The binder covers a mostly helical surface on a bacterial DDH domain-containing protein. One target helix presents a row of nonpolar side chains flanked by lysine and arginine, while neighboring helices, loops and a short strand complete the site. The binder is a 65-residue minibinder that lays its first two helices across this surface. All structures here are computed, and so is every effect on binding, with none of it measured in an experiment.

Target sequence: MSNQKEQQILQQIEGSSSVLICLPENPSTDAIASGLALAAVVEKKNKRCKVVSHGFEMPSNHGFLPKSNEIYDDLSALKKFIITVDLTKTSVEELSYNIEDEALKIYLSPKDGYFTDEDVSTESGDYSFDLIIVIDSPSLDALGRVYEFNADFFYHTPIINIDHDIENDHFGQIDLVQITATSTSEIVFELIKDWGEEILDEYIATNLLSGMISKTKSFQSGSVTPRSLSIASHLISQGARREDIVKHLYQSKKISTLKLWGRVLSKLEVDKEQKIVWSVLTSEDFDSKDVTDEDVPDIIDELIINTPDARNVFILSDKGAGGTDEVHAWVSVAPYINARELFASFKAEGTEHFVSFSSKMPAADIKSEILKRLREQTNKSE

Starting binder sequence: SKQYLLDAIQELVDGAIRSDDKATILPFIEYILFNVMLSDAGDPEIVQKARDGIEEFRRAYAASQ

In silico complex, binder last:
Amino acid sequence: MSNQKEQQILQQIEGSSSVLICLPENPSTDAIASGLALAAVVEKKNKRCKVVSHGFEMPSNHGFLPKSNEIYDDLSALKKFIITVDLTKTSVEELSYNIEDEALKIYLSPKDGYFTDEDVSTESGDYSFDLIIVIDSPSLDALGRVYEFNADFFYHTPIINIDHDIENDHFGQIDLVQITATSTSEIVFELIKDWGEEILDEYIATNLLSGMISKTKSFQSGSVTPRSLSIASHLISQGARREDIVKHLYQSKKISTLKLWGRVLSKLEVDKEQKIVWSVLTSEDFDSKDVTDEDVPDIIDELIINTPDARNVFILSDKGAGGTDEVHAWVSVAPYINARELFASFKAEGTEHFVSFSSKMPAADIKSEILKRLREQTNKSE
Amino acid sequence: SKQYLLDAIQELVDGAIRSDDKATILPFIEYILFNVMLSDAGDPEIVQKARDGIEEFRRAYAASQ
Repeated sequence: MSNQKEQQILQQIEGSSSVLICLPENPSTDAIASGLALAAVVEKKNKRCKVVSHGFEMPSNHGFLPKSNEIYDDLSALKKFIITVDLTKTSVEELSYNIEDEALKIYLSPKDGYFTDEDVSTESGDYSFDLIIVIDSPSLDALGRVYEFNADFFYHTPIINIDHDIENDHFGQIDLVQITATSTSEIVFELIKDWGEEILDEYIATNLLSGMISKTKSFQSGSVTPRSLSIASHLISQGARREDIVKHLYQSKKISTLKLWGRVLSKLEVDKEQKIVWSVLTSEDFDSKDVTDEDVPDIIDELIINTPDARNVFILSDKGAGGTDEVHAWVSVAPYINARELFASFKAEGTEHFVSFSSKMPAADIKSEILKRLREQTNKSE
Repeated sequence: SKQYLLDAIQELVDGAIRSDDKATILPFIEYILFNVMLSDAGDPEIVQKARDGIEEFRRAYAASQ
């Protein structure tokens, strides 16, 4: 049995005729996927439904999402154009139209008298939507010009707000905001899962699974939960096109990369106060031909994304007699630090934020020096 | 081969379990193993190995608290 807010949302949709789903500007995969999934469900309930995101351009690797070509980039494209003919002096006997030569001609036959140009007026009307659903947006302002230029429409139309962000400002008449959910797609799944027989099809399931999976790269802690795994398994059983998701959104990890991660994690050390994370690999870690340090930069990127204390990350690789006597270092730094300047004495190469270098110094001495320099930067900023 | 991947998953899990700071790496190990499940989703044994790995790490983490 759905909770009370979920029941209220479903009742609002049942009572509507035409639903507008609004996504924020520059929507995430989760926003796009959950919006398309909900739109498909609303259409299965015999309601007109349109999806809009201001300035929307479909990301090149998202074309596989079912109904991906049905997102409008501007709300004005959904406005009616209204032609009004004043009937106070002259009534209509017959109305007809013709479309030819890329023109619409409207023919009005009066009962008495005649029509003049002054009897006709035109306007861009309001939208024919009687319900707004905002998905994965912390505020109405995040909708950009969709909201900014249409505030009166939003004021006079019921708004349902569906989100999982703690910063959501609860702008809806009904707010379904679940900060414990890992994705908005998870919320949409729970909303619709029992809303009729065969509501989930392979297309809706593909969109929802895509949105849920995209968040595994966005969240640090709790990005994979028993609940999210259970939902993912259910969506796969409903025919979600898992192969398409992997093909377009993910790259397979190499066996050597998995083994390298195990080596790095087993030796991972943390300075929580200074937000420094590091690992020192030795010749023992390369005792198998399957293990290489080729993917160390990728490990650093993944640590930064998925580890709260990883503002500064370095990995040392000391292979010993493996063809060089040098220790290789990869160093990523916090945004307020210039890595090229900080490690110039090592002839470091790279960007302001990420460098590598080799040194004949013992790994312990290189580690101590990197830690010293990083800690000095943190203390200086205070 | 498939056995090499199963062995690599176990080595990853074993490496994570040897970490002194399991709280720090928990979201990272979960992320990696979830991606393994997605990449090799056509093979139920690999999927189950990755699930078992997450559970094994979580038990070791709980025991370390």

In the starting model, the binder's Leu12, Phe28 and Ile32 gather around target Trp261, and binder Glu11 forms salt bridges with target Lys259 and Arg263. Each variant is made from, and compared with, the working design, meaning the best one so far.

## Design 1: Asp21→Asn

With Asp21→Asn, in the loop between the binder's first two helices, predicted affinity rises sharply. Asp21 rests against target Val270. Asn21 keeps that contact and adds a hydrogen bond to the backbone of target Leu268, while elsewhere binder Phe34 loses contact with target Thr216.

Asparagine is about the size of aspartate, but it is neutral and can donate a hydrogen bond. The gain may come from the new bond, from removing a negative charge near target Glu269, or from both. This becomes the working design.

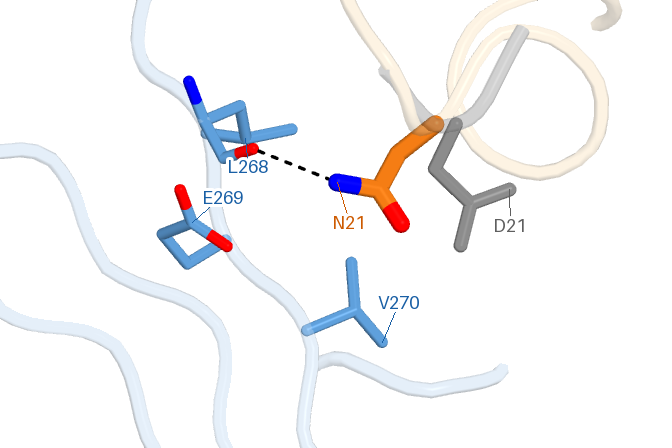
Asp21→Asn beside target Leu268, Glu269 and Val270, with the old binder laid onto the new pose, the old side chain in gray, the new one in orange and target residues in blue. Only one of the repeated predictions is pictured each time, with dashes for its possible hydrogen bonds; the description keeps to bonds found in a majority of the models.

## Design 2: Gly15→Val

Predicted affinity falls when Gly15→Val is made in helix 1. Glycine only grazes target Gly262, Leu265 and Ser266, whereas valine presses against Leu265 and Ser266. Binder Pro27, Ile29 and Phe34 also gain contacts, but Glu11 stops packing against target Lys259.

The helices probably pass too closely here to take a branched side chain comfortably, so added contact need not mean a better fit. Gly15 stays.

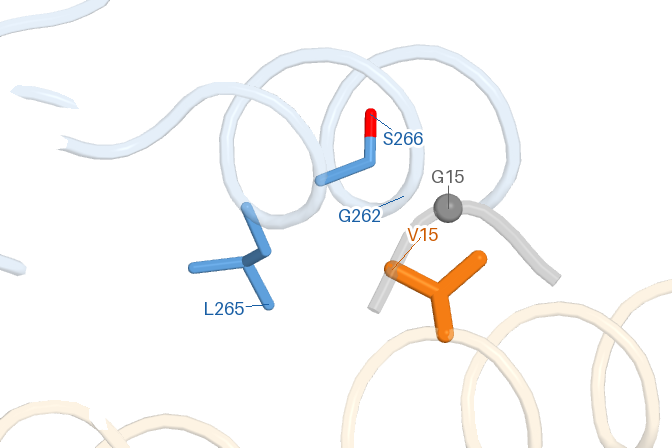
Gly15→Val with target Gly262, Leu265 and Ser266.

## Design 3: Ser39→Ala

The mutation Ser39→Ala lies in helix 2, and predicted affinity rises. Serine's hydrogen bond to target Lys254 gives way to alanine packing against target Tyr250.

A hydrogen bond to a flexible lysine is often worth little when water competes for both partners. Alanine favors a helix and offers the tyrosine a small nonpolar surface, which plausibly more than repays the loss. Ala39 joins Asn21 in the working design.

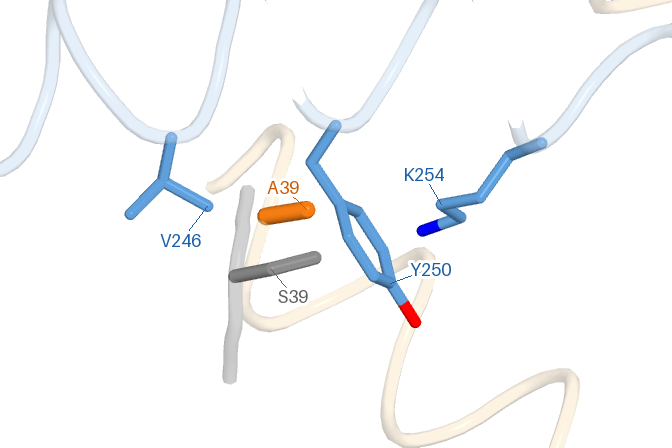
Ser39→Ala with target Val246, Tyr250 and Lys254.

## Design 4: Leu12→Lys

After Leu12→Lys in helix 1, predicted affinity falls steeply. Leu12 sits against target Trp261, but with lysine the binder cannot be placed reliably, so there are no new contacts to interpret. The likely cause is the cost of putting a charge into a nonpolar part of the interface. The working design keeps Leu12.

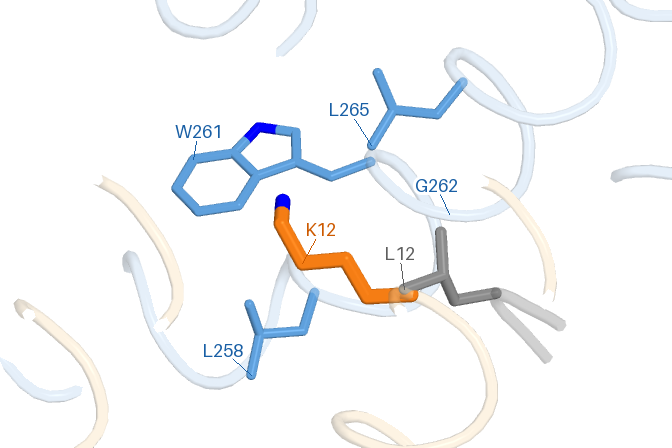
Leu12→Lys with target Leu258, Trp261, Gly262 and Leu265.

## Design 5: Leu12→Phe and Ala41→Asn

This design pairs Leu12→Phe with Ala41→Asn, in the loop after helix 2, and predicted affinity falls. Phenylalanine retains the contact with target Trp261 and also reaches Leu258 and Leu265. Ala41 has no consistent partner on the target, and Asn41 only brushes target Lys247.

The rigid ring may suit this nonpolar patch less well than leucine, but the loop mutation could also be responsible. Neither is carried forward.

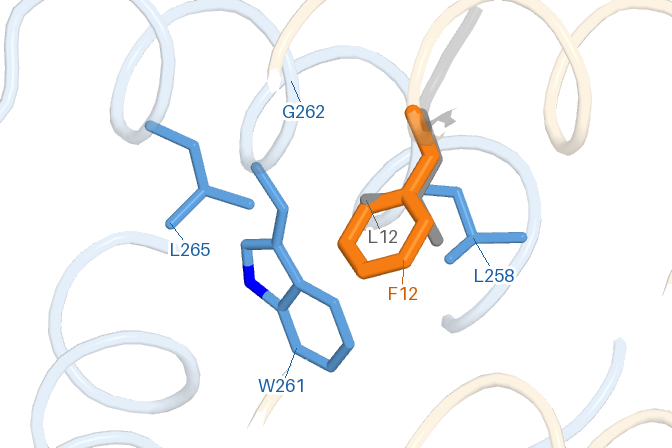
Leu12→Phe with target Leu258, Trp261, Gly262 and Leu265.

## Design 6: Arg18→Ile

Predicted affinity falls with Arg18→Ile in helix 1. Arginine makes only glancing contact with target Ser266. Isoleucine settles against that serine, and binder Thr24 picks up target Thr307.

These contacts do not explain the fall. One possibility is that a polar edge of the site is better matched by a well-solvated side chain. Arg18 remains.

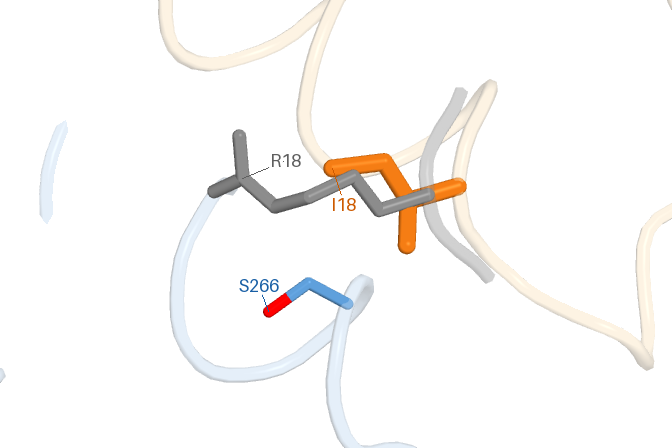
Arg18→Ile beside target Ser266.

## Design 7: Phe28→Tyr and Val36→Arg

Helix 2 takes both Phe28→Tyr and Val36→Arg, and predicted affinity falls. Phe28 contacts target Glu302, Leu303 and Asn306. Tyr28 leaves Glu302, keeps the others, extends to Leu265, Leu268 and Thr307, and hydrogen bonds to Thr307. Arg36 exchanges valine's packing against target Leu258 for a hydrogen bond to the backbone of target Lys253.

The binder also moves. Its Tyr4 now meets target Ile255 and Lys259 and hydrogen bonds to Asp290, while its Ala8 and Asn21 lose target Ile255 and Val270, respectively. The new polar bonds may not repay the disturbed packing, though neither mutation can be blamed alone. The working design is unchanged.

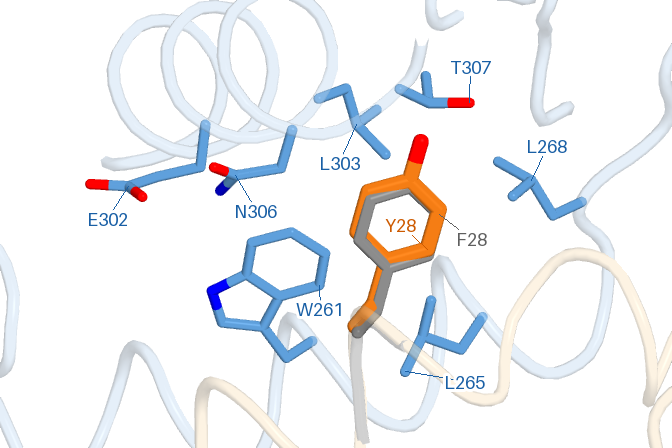
Phe28→Tyr with target Trp261, Leu265, Leu268, Glu302, Leu303, Asn306 and Thr307, the old binder overlaid on the new pose.

## Design 8: Ala16→Leu

Ala16→Leu, in helix 1, brings a large fall in predicted affinity. Alanine scarcely reaches target Leu265, while leucine lies against both Leu265 and Ser266. The binder repositions, bringing its Tyr4 onto target Ile255. Binder Ala8 comes away from target Leu258 and Lys259, and the salt bridge from binder Glu11 to Lys259 breaks.

The larger side chain seems to act as a wedge, gaining local contact at the expense of the rest of helix 1. Ala16 is retained.

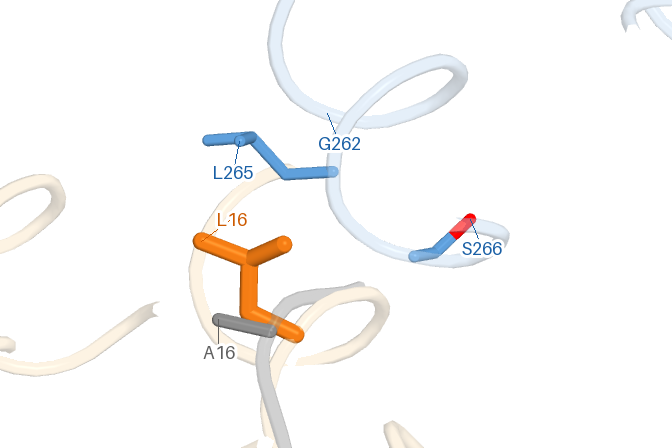
Ala16→Leu with target Gly262, Leu265 and Ser266, the old binder overlaid on the new pose.

## Design 9: Tyr4→Ala and Phe28→Val

When Tyr4→Ala in helix 1 is combined with Phe28→Val in helix 2, predicted affinity rises. Position 4 only skims target Ile255 with either side chain. Val28 keeps the contacts with target Leu303 and Asn306 and trades Glu302 for Trp261. Binder Ile25 gains target Leu268 and binder Ile32 gains target Lys253, although binder Tyr31 loses its hydrogen bond to Glu302.

A compact nonpolar residue at 28 may let helix 2 seat more closely. That would fit the fall in the design containing Tyr28, but neither design isolates this position, so the credit belongs to the pair. Both mutations enter the working design.

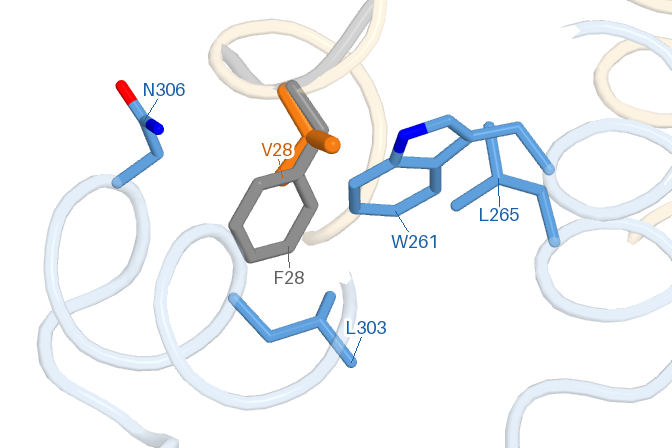
Phe28→Val with target Trp261, Leu265, Leu303 and Asn306, the old binder overlaid on the new pose.

## Design 10: Ala8→Trp

Predicted affinity falls sharply on making Ala8→Trp in helix 1. Tryptophan touches the same target residues as alanine, Leu258 and Lys259, but the binder is displaced. Binder Leu12, Thr24 and Pro27 find new contacts, while Glu11 loses its packing against target Lys259 and its salt bridges to Lys259 and Arg263.

As with Leu16, bulk on this face of helix 1 appears to pull Glu11 away from the target's positive charges. Ala8 stays.

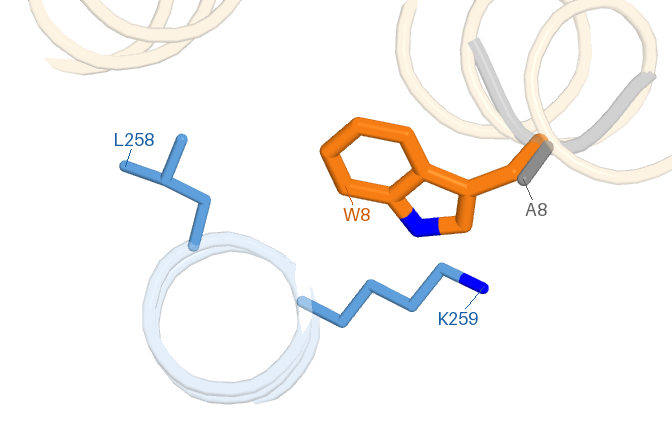
Ala8→Trp with target Leu258 and Lys259, the old binder overlaid on the new pose.

## Design 11: Ser1→Phe

Ser1→Phe, at the binder's N-terminus, leaves predicted affinity about level. Serine hardly meets target Ile255, whereas phenylalanine rests on target Lys247 and His248 in an altered pose. Binder Tyr31 regains its hydrogen bond to target Glu302, and binder Asp40 forms a salt bridge with target Lys254. In exchange, binder Ile25, Ile32 and Asn35 lose target Leu268, Lys253 and Tyr250, respectively.

The gains and losses seem to cancel, and the working design keeps Ser1.

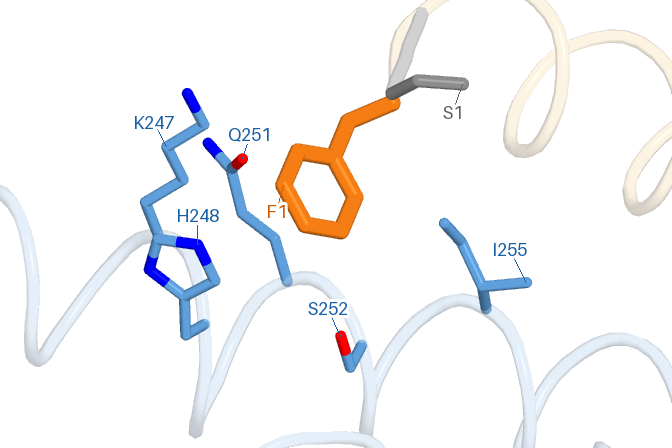
Ser1→Phe with target Lys247, His248, Gln251, Ser252 and Ile255, the old binder overlaid on the new pose.

## Design 12: Asn21→Tyr

With the loop mutation Asn21→Tyr, predicted affinity holds roughly steady. Tyrosine keeps the contact with target Val270 and replaces the bond to the Leu268 backbone with a hydrogen bond and packing to target Glu269. Binder Ile32 loses target Lys253.

Two quite different neutral hydrogen bond donors thus fare alike here, suggesting that charge and bonding matter more than size. Asn21 remains in place.

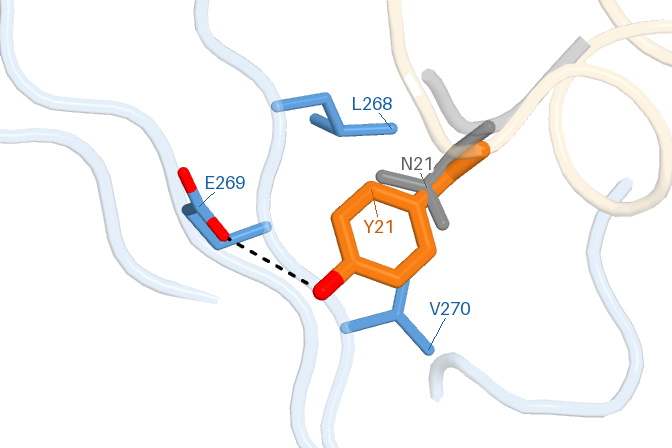
Asn21→Tyr with target Leu268, Glu269 and Val270.

## Design 13: Val36→Ile

Predicted affinity is essentially unchanged by Val36→Ile in helix 2. In the working design valine only just reaches target Leu258, and the longer isoleucine packs against it. Binder Leu5, however, loses target Ile255, which may offset that gain. Val36 is kept.

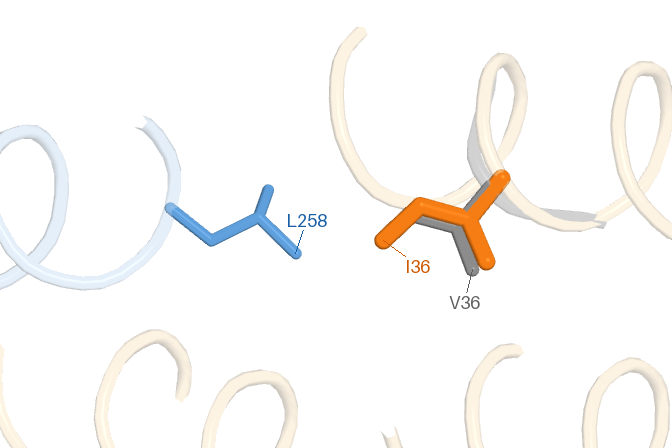
Val36→Ile beside target Leu258.

## The resulting binder

Design 9 is the best overall. It carries Tyr4→Ala, Asp21→Asn, Phe28→Val and Ser39→Ala, its interface is modeled with confidence, and its predicted affinity is far above that of the start.

Final binder sequence: SKQALLDAIQELVDGAIRSDNKATILPVIEYILFNVMLADAGDPEIVQKARDGIEEFRRAYAASQ

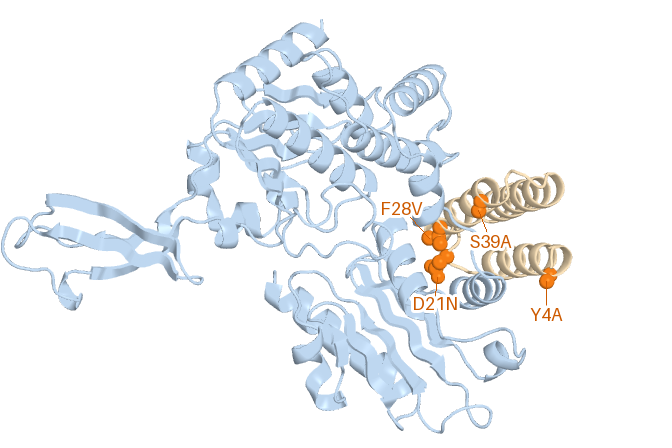
The whole final complex, with the target in pale blue, the binder in pale orange and the side chains that differ from the start as orange spheres.

## What this target wants

The predictions favor an aliphatic center, with binder Leu12, Val28 and Ile32 around target Trp261 and binder Ile25 against target Leu265 and Leu268. Beside it, an acidic residue at binder position 11 pairs with target Lys259 and Arg263, and the binder's aromatic Tyr31 and Phe34 cover target Lys217. Toward the edges, they favor a neutral hydrogen bond donor at binder position 21, either asparagine or tyrosine, and alanine over serine at 39, next to the target loop from Tyr250 to Ser252. Valine and isoleucine serve about equally at 36.

The predictions also favor keeping binder positions 8, 15 and 16 small, since the larger residue tried at each disturbs the contact between Glu11 and target Lys259. They disfavor lysine at 12, aspartate at 21 and isoleucine at 18. Phe12, Tyr28 and Arg36 call for more tentative caution, because each appears only alongside another mutation.